Student: The target is a bacterial acyl-CoA thioesterase, and its site spans helices, loops and a strand.

The target sequence is MNSDENKRIIETSFHVRYAETDAMAVVHHANYLIYFEEGRSQYMRDIGSDYAHIEASGFQLPVTETGIRYVGSLRYGQLATVRTWLEENRSRRVTFAYEVMNNESDKVLVSGFTRHVWTDTKGRVTRMPEEWKKLFESNFPA

The starting minibinder, 72 residues long, is SEALVERALELLKRGEMSVSSAAVIIQYYIDHDPDKFPEEMKEMLEKMKATNDRAEVIRIVEDFLAEVRRLN

Computed backbone of the complex, before any changes:
Amino acid sequence: MNSDENKRIIETSFHVRYAETDAMAVVHHANYLIYFEEGRSQYMRDIGSDYAHIEASGFQLPVTETGIRYVGSLRYGQLATVRTWLEENRSRRVTFAYEVMNNESDKVLVSGFTRHVWTDTKGRVTRMPEEWKKLFESNFPA
Amino acid sequence: SEALVERALELLKRGEMSVSSAAVIIQYYIDHDPDKFPEEMKEMLEKMKATNDRAEVIRIVEDFLAEVRRLN
Repeated sequence: MNSDENKRIIETSFHVRYAETDAMAVVHHANYLIYFEEGRSQYMRDIGSDYAHIEASGFQLPVTETGIRYVGSLRYGQLATVRTWLEENRSRRVTFAYEVMNNESDKVLVSGFTRHVWTDTKGRVTRMPEEWKKLFESNFPA
Repeated sequence: SEALVERALELLKRGEMSVSSAAVIIQYYIDHDPDKFPEEMKEMLEKMKATNDRAEVIRIVEDFLAEVRRLN
């Protein structure tokens, strides 16, 4: 039994576009931040939410820390897959983790995480609102 | 390139990126080549950081993208 059975992993796939690459057709490092955002956005949609809904409810989920490790590169035209999961789920904080790979390979090319804190509209730290507590608990094994 | 900013704007408009993430991405964009950006554009980033209003952040990113395009 492997450790992956205890977490919900959302896979998001897309072809690398030319505009995301440098003169050598290699994805510029900054675009991996966008790839993380696309993976997290899909994760949020799959559990029944998105950032606009959080904001309309009177809350924010700002990023407080981002970490990225580059061990390889994607190139223009490759089919990229971003694997996204909830790494930590705490009363005031969540951590998402990411792995980016060429879909034709099982090697991780870029990995990372984002840490987030719940706030109200004035930027004050709050507890995770009850609505999202239920959604996140349903997708984070105890 | 301006593609990073264009994609961030798309995600913001769709409700798929947090307003704080947009500021992080724009900061990273400026830091890639800081000498190319007038002080006015760096001030746009500071305005983004000072607000949690999605509509205001979208407007600022639209203005930022327009300035990026004018510089190119």

How do they meet?

Tutor: The binder's first two helices and the loop between them cover the target's nonpolar A30, L33 and I34, the charged E37, E38, R40 and R45, and a region around Y51 and P62. All structures and outcomes here are computed, with no experiment to confirm them. Each step is compared with the baseline, the best design so far.

Student: The first swap is S to Y at position 18, where the binder's loop serine rests against target Y51. What happens?

Tutor: Computed binding goes down. The variant has no reliable placement on the target, so its contacts are unknown. A large ring may simply not fit here.

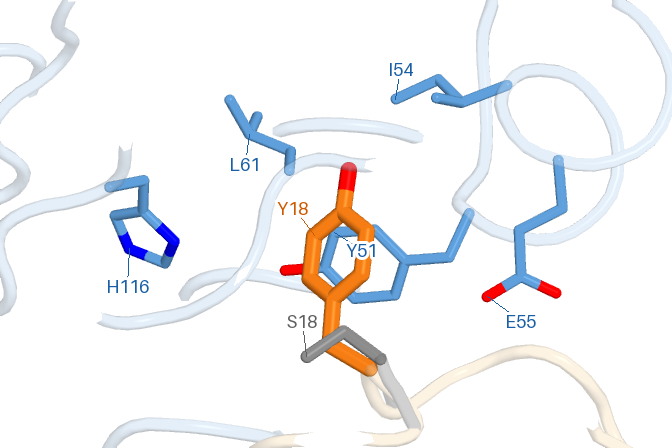
S to Y at position 18 near target Y51, E55 and L61, with the old side chain gray, the new one orange and target residues blue. Throughout, dashed lines are the polar contacts of just the one model drawn; the text counts only contacts that most of the models share.

Student: Next come G to E at position 15 and Y to F at position 28, together. The loop glycine makes backbone hydrogen bonds with target Y51 and A52, and the helix 2 tyrosine contacts target A30 and L33.

Tutor: The pair is predicted to be neutral. F28 keeps those contacts, while E15 touches target A52 but lacks the backbone bonds. Binder E16 loses its salt bridge, and binder V24 and I25 gain contacts with target V63 and L33, respectively. Gains and losses may cancel.

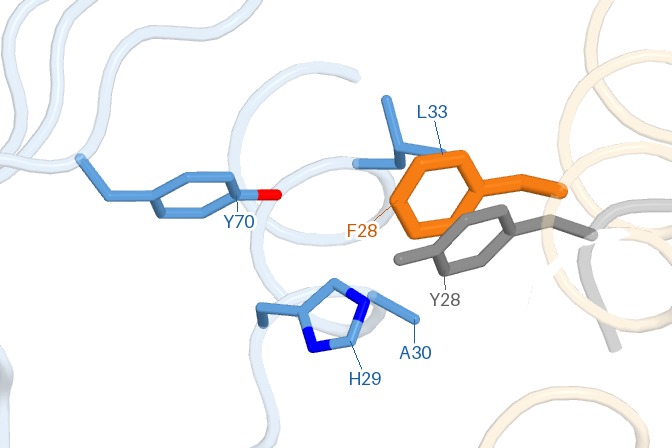
Y to F at position 28, with target H29, A30, L33 and Y70.

Student: What about Y to W at position 28, replacing that same tyrosine beside target A30 and L33?

Tutor: Computed binding stays about level. Tryptophan meets the same residues, so its larger ring seems to add nothing useful.

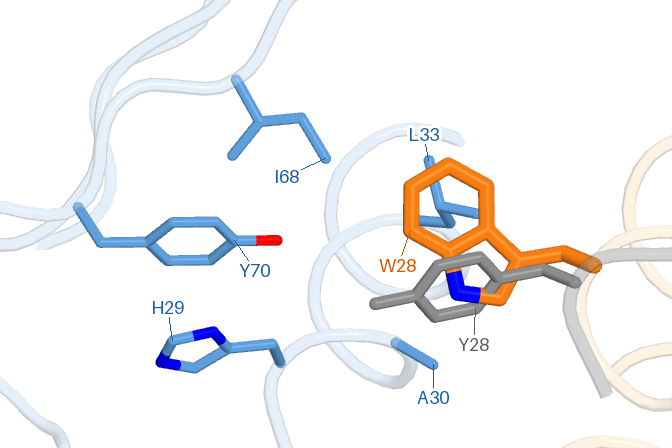
Y to W at position 28, beside target A30, L33, I68 and Y70.

Student: Farther along helix 2, binder H32 leans on target H28. How does H to Q at position 32 fare?

Tutor: It comes out even in the prediction. Glutamine only grazes target H28 and H29, while binder I25 picks up target L33. The histidine contact appears dispensable.

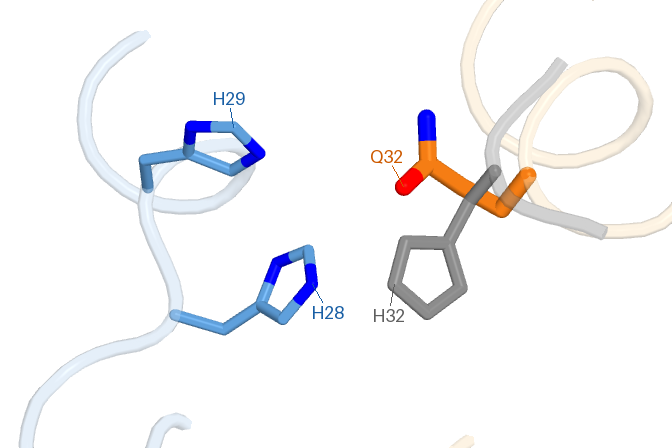
H to Q at position 32, near target H28 and H29.

Student: In helix 4, binder R54 forms a salt bridge with target E55. What does R to P at position 54 do?

Tutor: It is predicted to impair binding, and the binder's position becomes uncertain. Proline cannot form the salt bridge and lacks the backbone NH used in helical hydrogen bonding. Either could account for the loss.

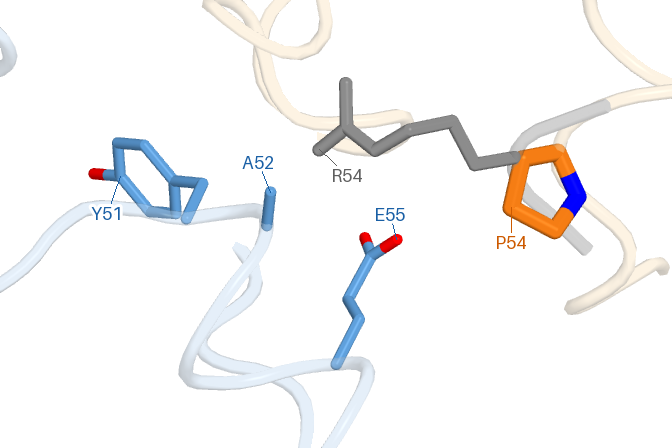
R to P at position 54, with target Y51, A52 and E55.

Student: Then there is S to L at position 20. This helix 2 serine sits against target P62 and hydrogen bonds to the backbone of target V63.

Tutor: That variant underperforms in silico, with no dependable arrangement of the complex. Leucine has no hydroxyl for the hydrogen bond, and it is probably too bulky so near the target's backbone.

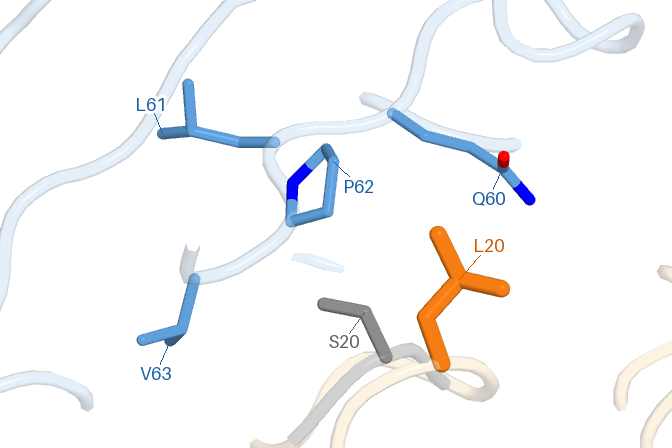
S to L at position 20, alongside target Q60, L61, P62 and V63.

Student: Binder L11, in helix 1, only brushes target E37 and E38. What follows from L to A at position 11?

Tutor: The swap is predicted to be deleterious, and no clear binding mode emerges. Such faint contacts don't explain it. Perhaps leucine's bulk supports the binder's own fold.

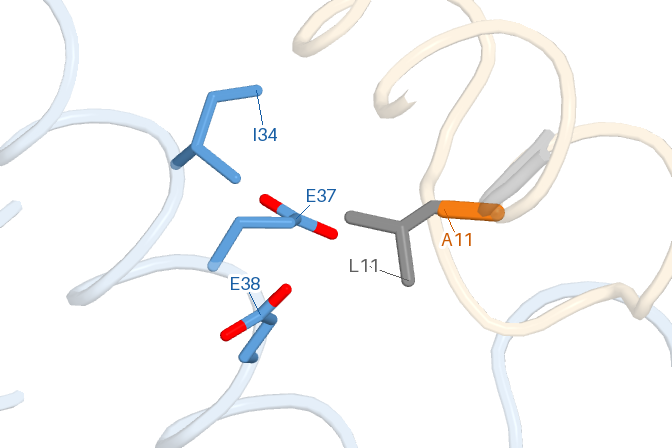
L to A at position 11, near target I34, E37 and E38.

Student: Returning to the histidine that touches target H28, what about H to R at position 32?

Tutor: Computed binding hardly moves. Arginine still contacts target H28. The backbone of binder V19 gains a hydrogen bond to target E55, while binder S20 and S21 lose theirs to target V63 and R40, respectively. Position 32 looks tolerant of different polar side chains.

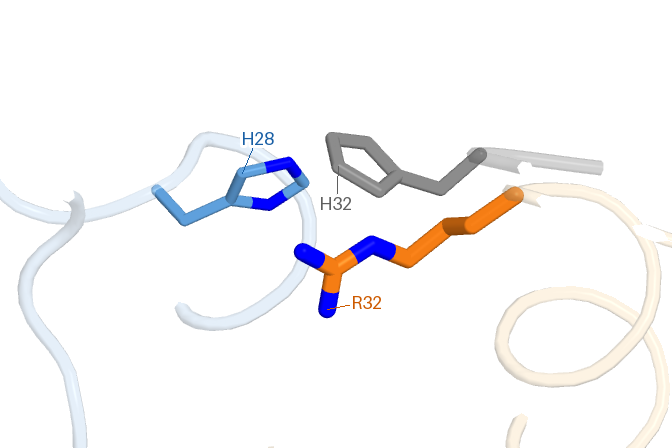
H to R at position 32, next to target H28.

Student: In the binder's loop, M17 lies against target E37. How does M to R at position 17 turn out?

Tutor: It comes out behind in the prediction, and the binder cannot be placed with confidence. Arginine near glutamate sounds attractive, but methionine may fill a partly buried space where a bulky charged group is hard to accommodate.

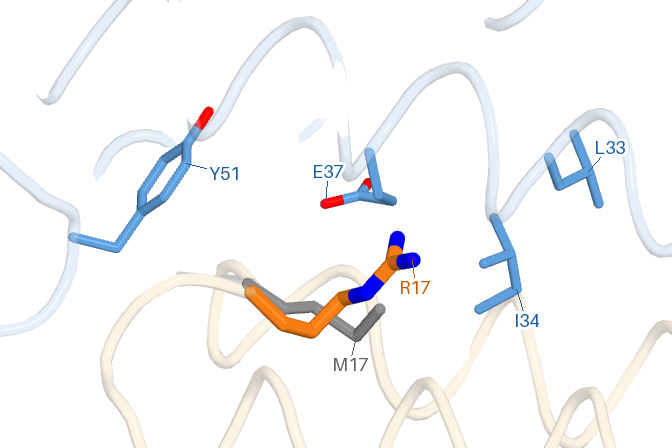
M to R at position 17, overlaid on the baseline's pose, with target L33, I34, E37 and Y51.

Student: The next step combines G to L at position 15 with M to Y at position 17. The glycine bonds to the backbone of target Y51 and A52, and the methionine contacts target E37.

Tutor: Together they are predicted to impair binding, leaving no trustworthy view of the contacts. Leucine might strain a turn that suits glycine, or tyrosine might crowd the interface. Neither swap can be blamed alone.

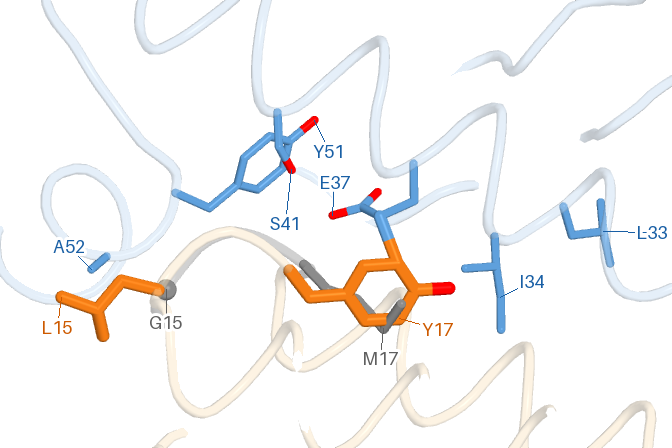
G to L at position 15 and M to Y at position 17, with target E37, S41, Y51 and A52.

Student: What if the ring against target A30 and L33 is removed, with Y to V at position 28?

Tutor: That is predicted to be neutral. Valine keeps target L33 but loses A30. Binder I25 also reaches L33, the backbone of binder V19 bonds to target E55, and binder S20 loses its bond to target V63. A nonpolar contact seems sufficient at position 28, with or without a ring.

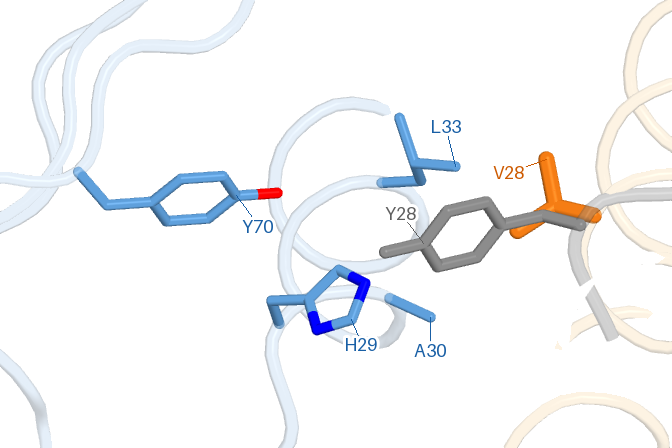
Y to V at position 28, with target H29, A30, L33 and Y70.

Student: Now take L to H at position 4 with S to V at position 20. The helix 1 leucine nestles against target A30, N31 and I34, and the serine meets target P62 and V63.

Tutor: Computed binding goes down sharply, and the complex has no well-defined arrangement. Histidine may suit the largely nonpolar patch poorly, and valine cannot make serine's side-chain hydrogen bond. How the loss divides between them is unknown.

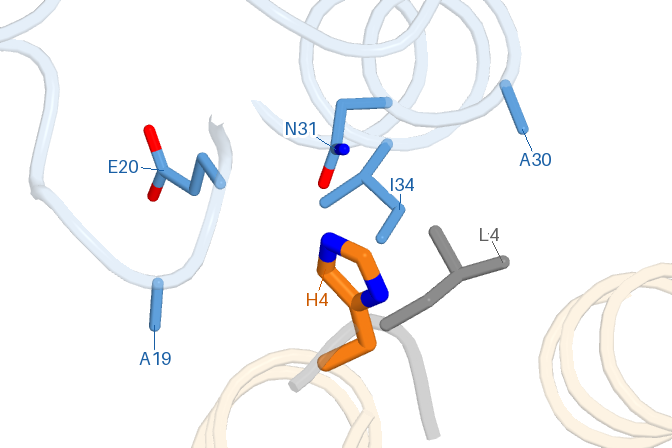
L to H at position 4, near target A19, A30, N31 and I34.

Student: Binder E16, in the loop, touches target S41, bonds to it through the backbone, and forms a salt bridge with target R45. What about E to Q at position 16?

Tutor: It performs on a par with the baseline in silico. Glutamine keeps the backbone bond to S41, and both contacts and hydrogen bonds to R45. A neutral polar partner apparently serves that arginine about as well as a charged one.

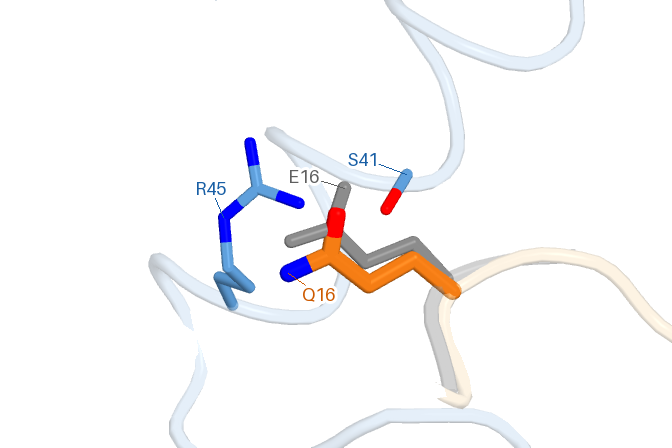
E to Q at position 16, beside target S41 and R45.

Student: Back at the loop serine resting on target Y51, what does S to D at position 18 do?

Tutor: Computed binding goes up greatly, and this variant becomes the baseline. Aspartate keeps the Y51 contact, touches target L61 and hydrogen bonds to its backbone. Binder N52 gains a hydrogen bond to target Q60. Binder R7 and R14 no longer sit close to target arginines, though binder S1 loses its bond to target A19. A short carboxylate is well suited to accepting a bond from a backbone NH, and it probably anchors the loop where tyrosine would be too large.

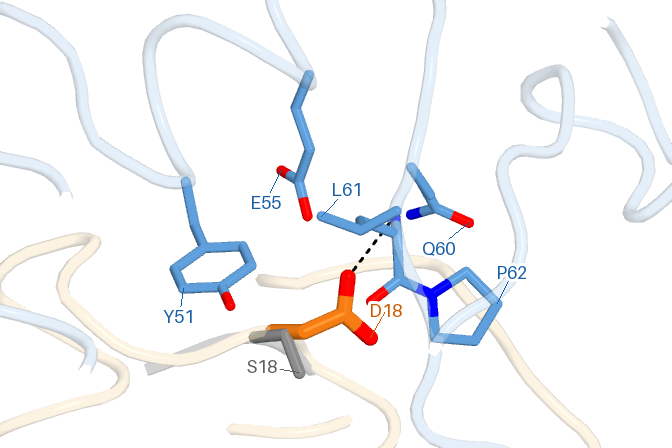
S to D at position 18, with target Y51, E55, Q60, L61 and P62.

Student: With D18 in place, the swap is A to I at position 8. This helix 1 alanine scarcely reaches target I34.

Tutor: It is predicted to improve binding and is carried forward. Isoleucine settles against I34, and binder I25 gains target L33, although binder D18 loses its packing against target L61. The larger nonpolar side chain likely fills a gap that alanine leaves open.

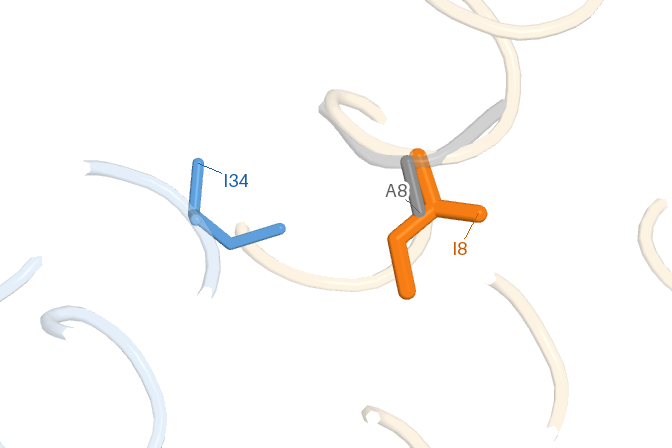
A to I at position 8, next to target I34.

Student: On that baseline come L to M at position 11 and Y to F at position 28. The leucine just skims target E37. The tyrosine now contacts target H29, A30, L33 and I68 and hydrogen bonds to target Y70.

Tutor: The pair comes out ahead in the prediction, so both swaps join the baseline. M11 lies against target E37 and E38, and F28 keeps the ring's contacts without the Y70 bond. Binder L4 loses touch with target N31. Methionine's longer, flexible chain may fit better, but neither swap appears alone, so the credit belongs to the pair.

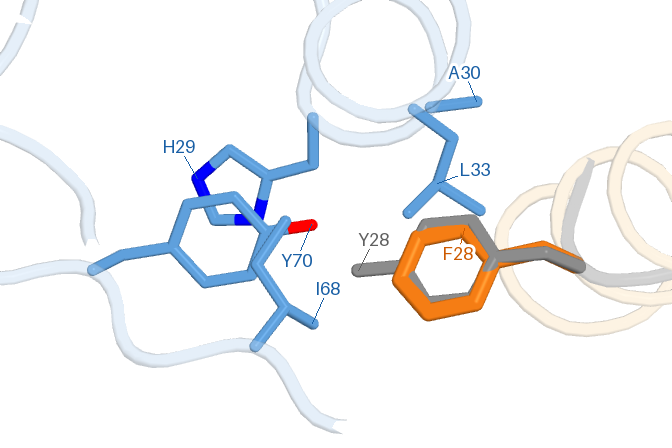
Y to F at position 28, with target H29, A30, L33, I68 and Y70.

Student: And E to H at position 16, where the glutamate still forms its salt bridge with target R45?

Tutor: Computed binding is essentially unchanged, so the baseline keeps E16. Histidine rests against R45 and hydrogen bonds to it, while its backbone bonds to target S41. As with glutamine, these contacts may make up for the salt bridge.

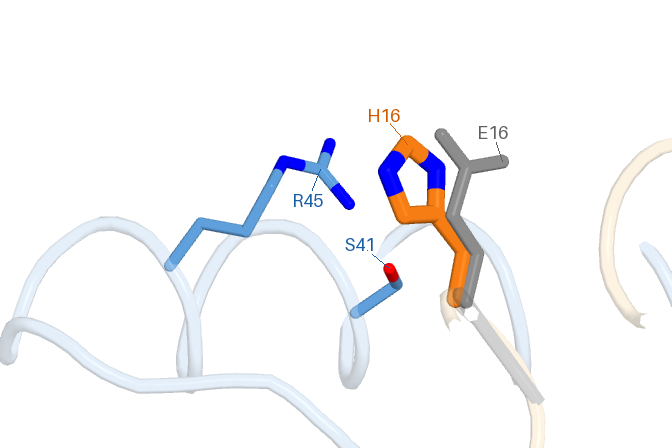
E to H at position 16, near target S41 and R45.

Student: Which design is best overall?

Tutor: The one carrying I8, M11, D18 and F28, which far outperforms the start in silico and has a confidently predicted interface.

Its sequence is SEALVERILEMLKRGEMDVSSAAVIIQFYIDHDPDKFPEEMKEMLEKMKATNDRAEVIRIVEDFLAEVRRLN

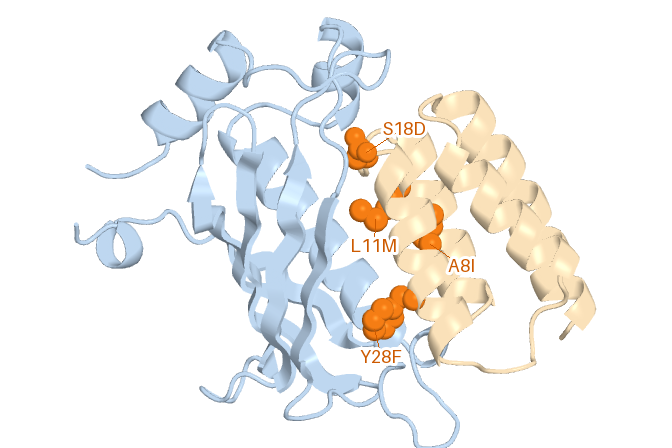
The whole final complex, with the target pale blue, the binder pale orange and the side chains that differ from the start as orange spheres.

Student: So what does this target want from a binder?

Tutor: The predictions favor small residues that hydrogen bond to the target's backbone: binder D18 to L61, S20 to V63, and G15 to Y51 and A52. Aspartate at 18 brings the largest predicted gain, despite lying near target E55. They also favor nonpolar cover over target A30, L33 and I34, supplied by binder L4, I8, I25 and F28, and long uncharged side chains at binder positions 11 and 17, beside target E37. Polar pairs complete the modelled interface: binder R7 with target E38, binder S21 with target E37 and R40, binder N52 with target Q60 and T121, and binder R54 with target E55.

Binder positions 16 and 32 accept several polar residues, and 28 accepts several aromatic or nonpolar ones. The predictions argue against a large ring at 18, nonpolar replacements for serine at 20, alanine at 11, arginine at 17 and proline at 54.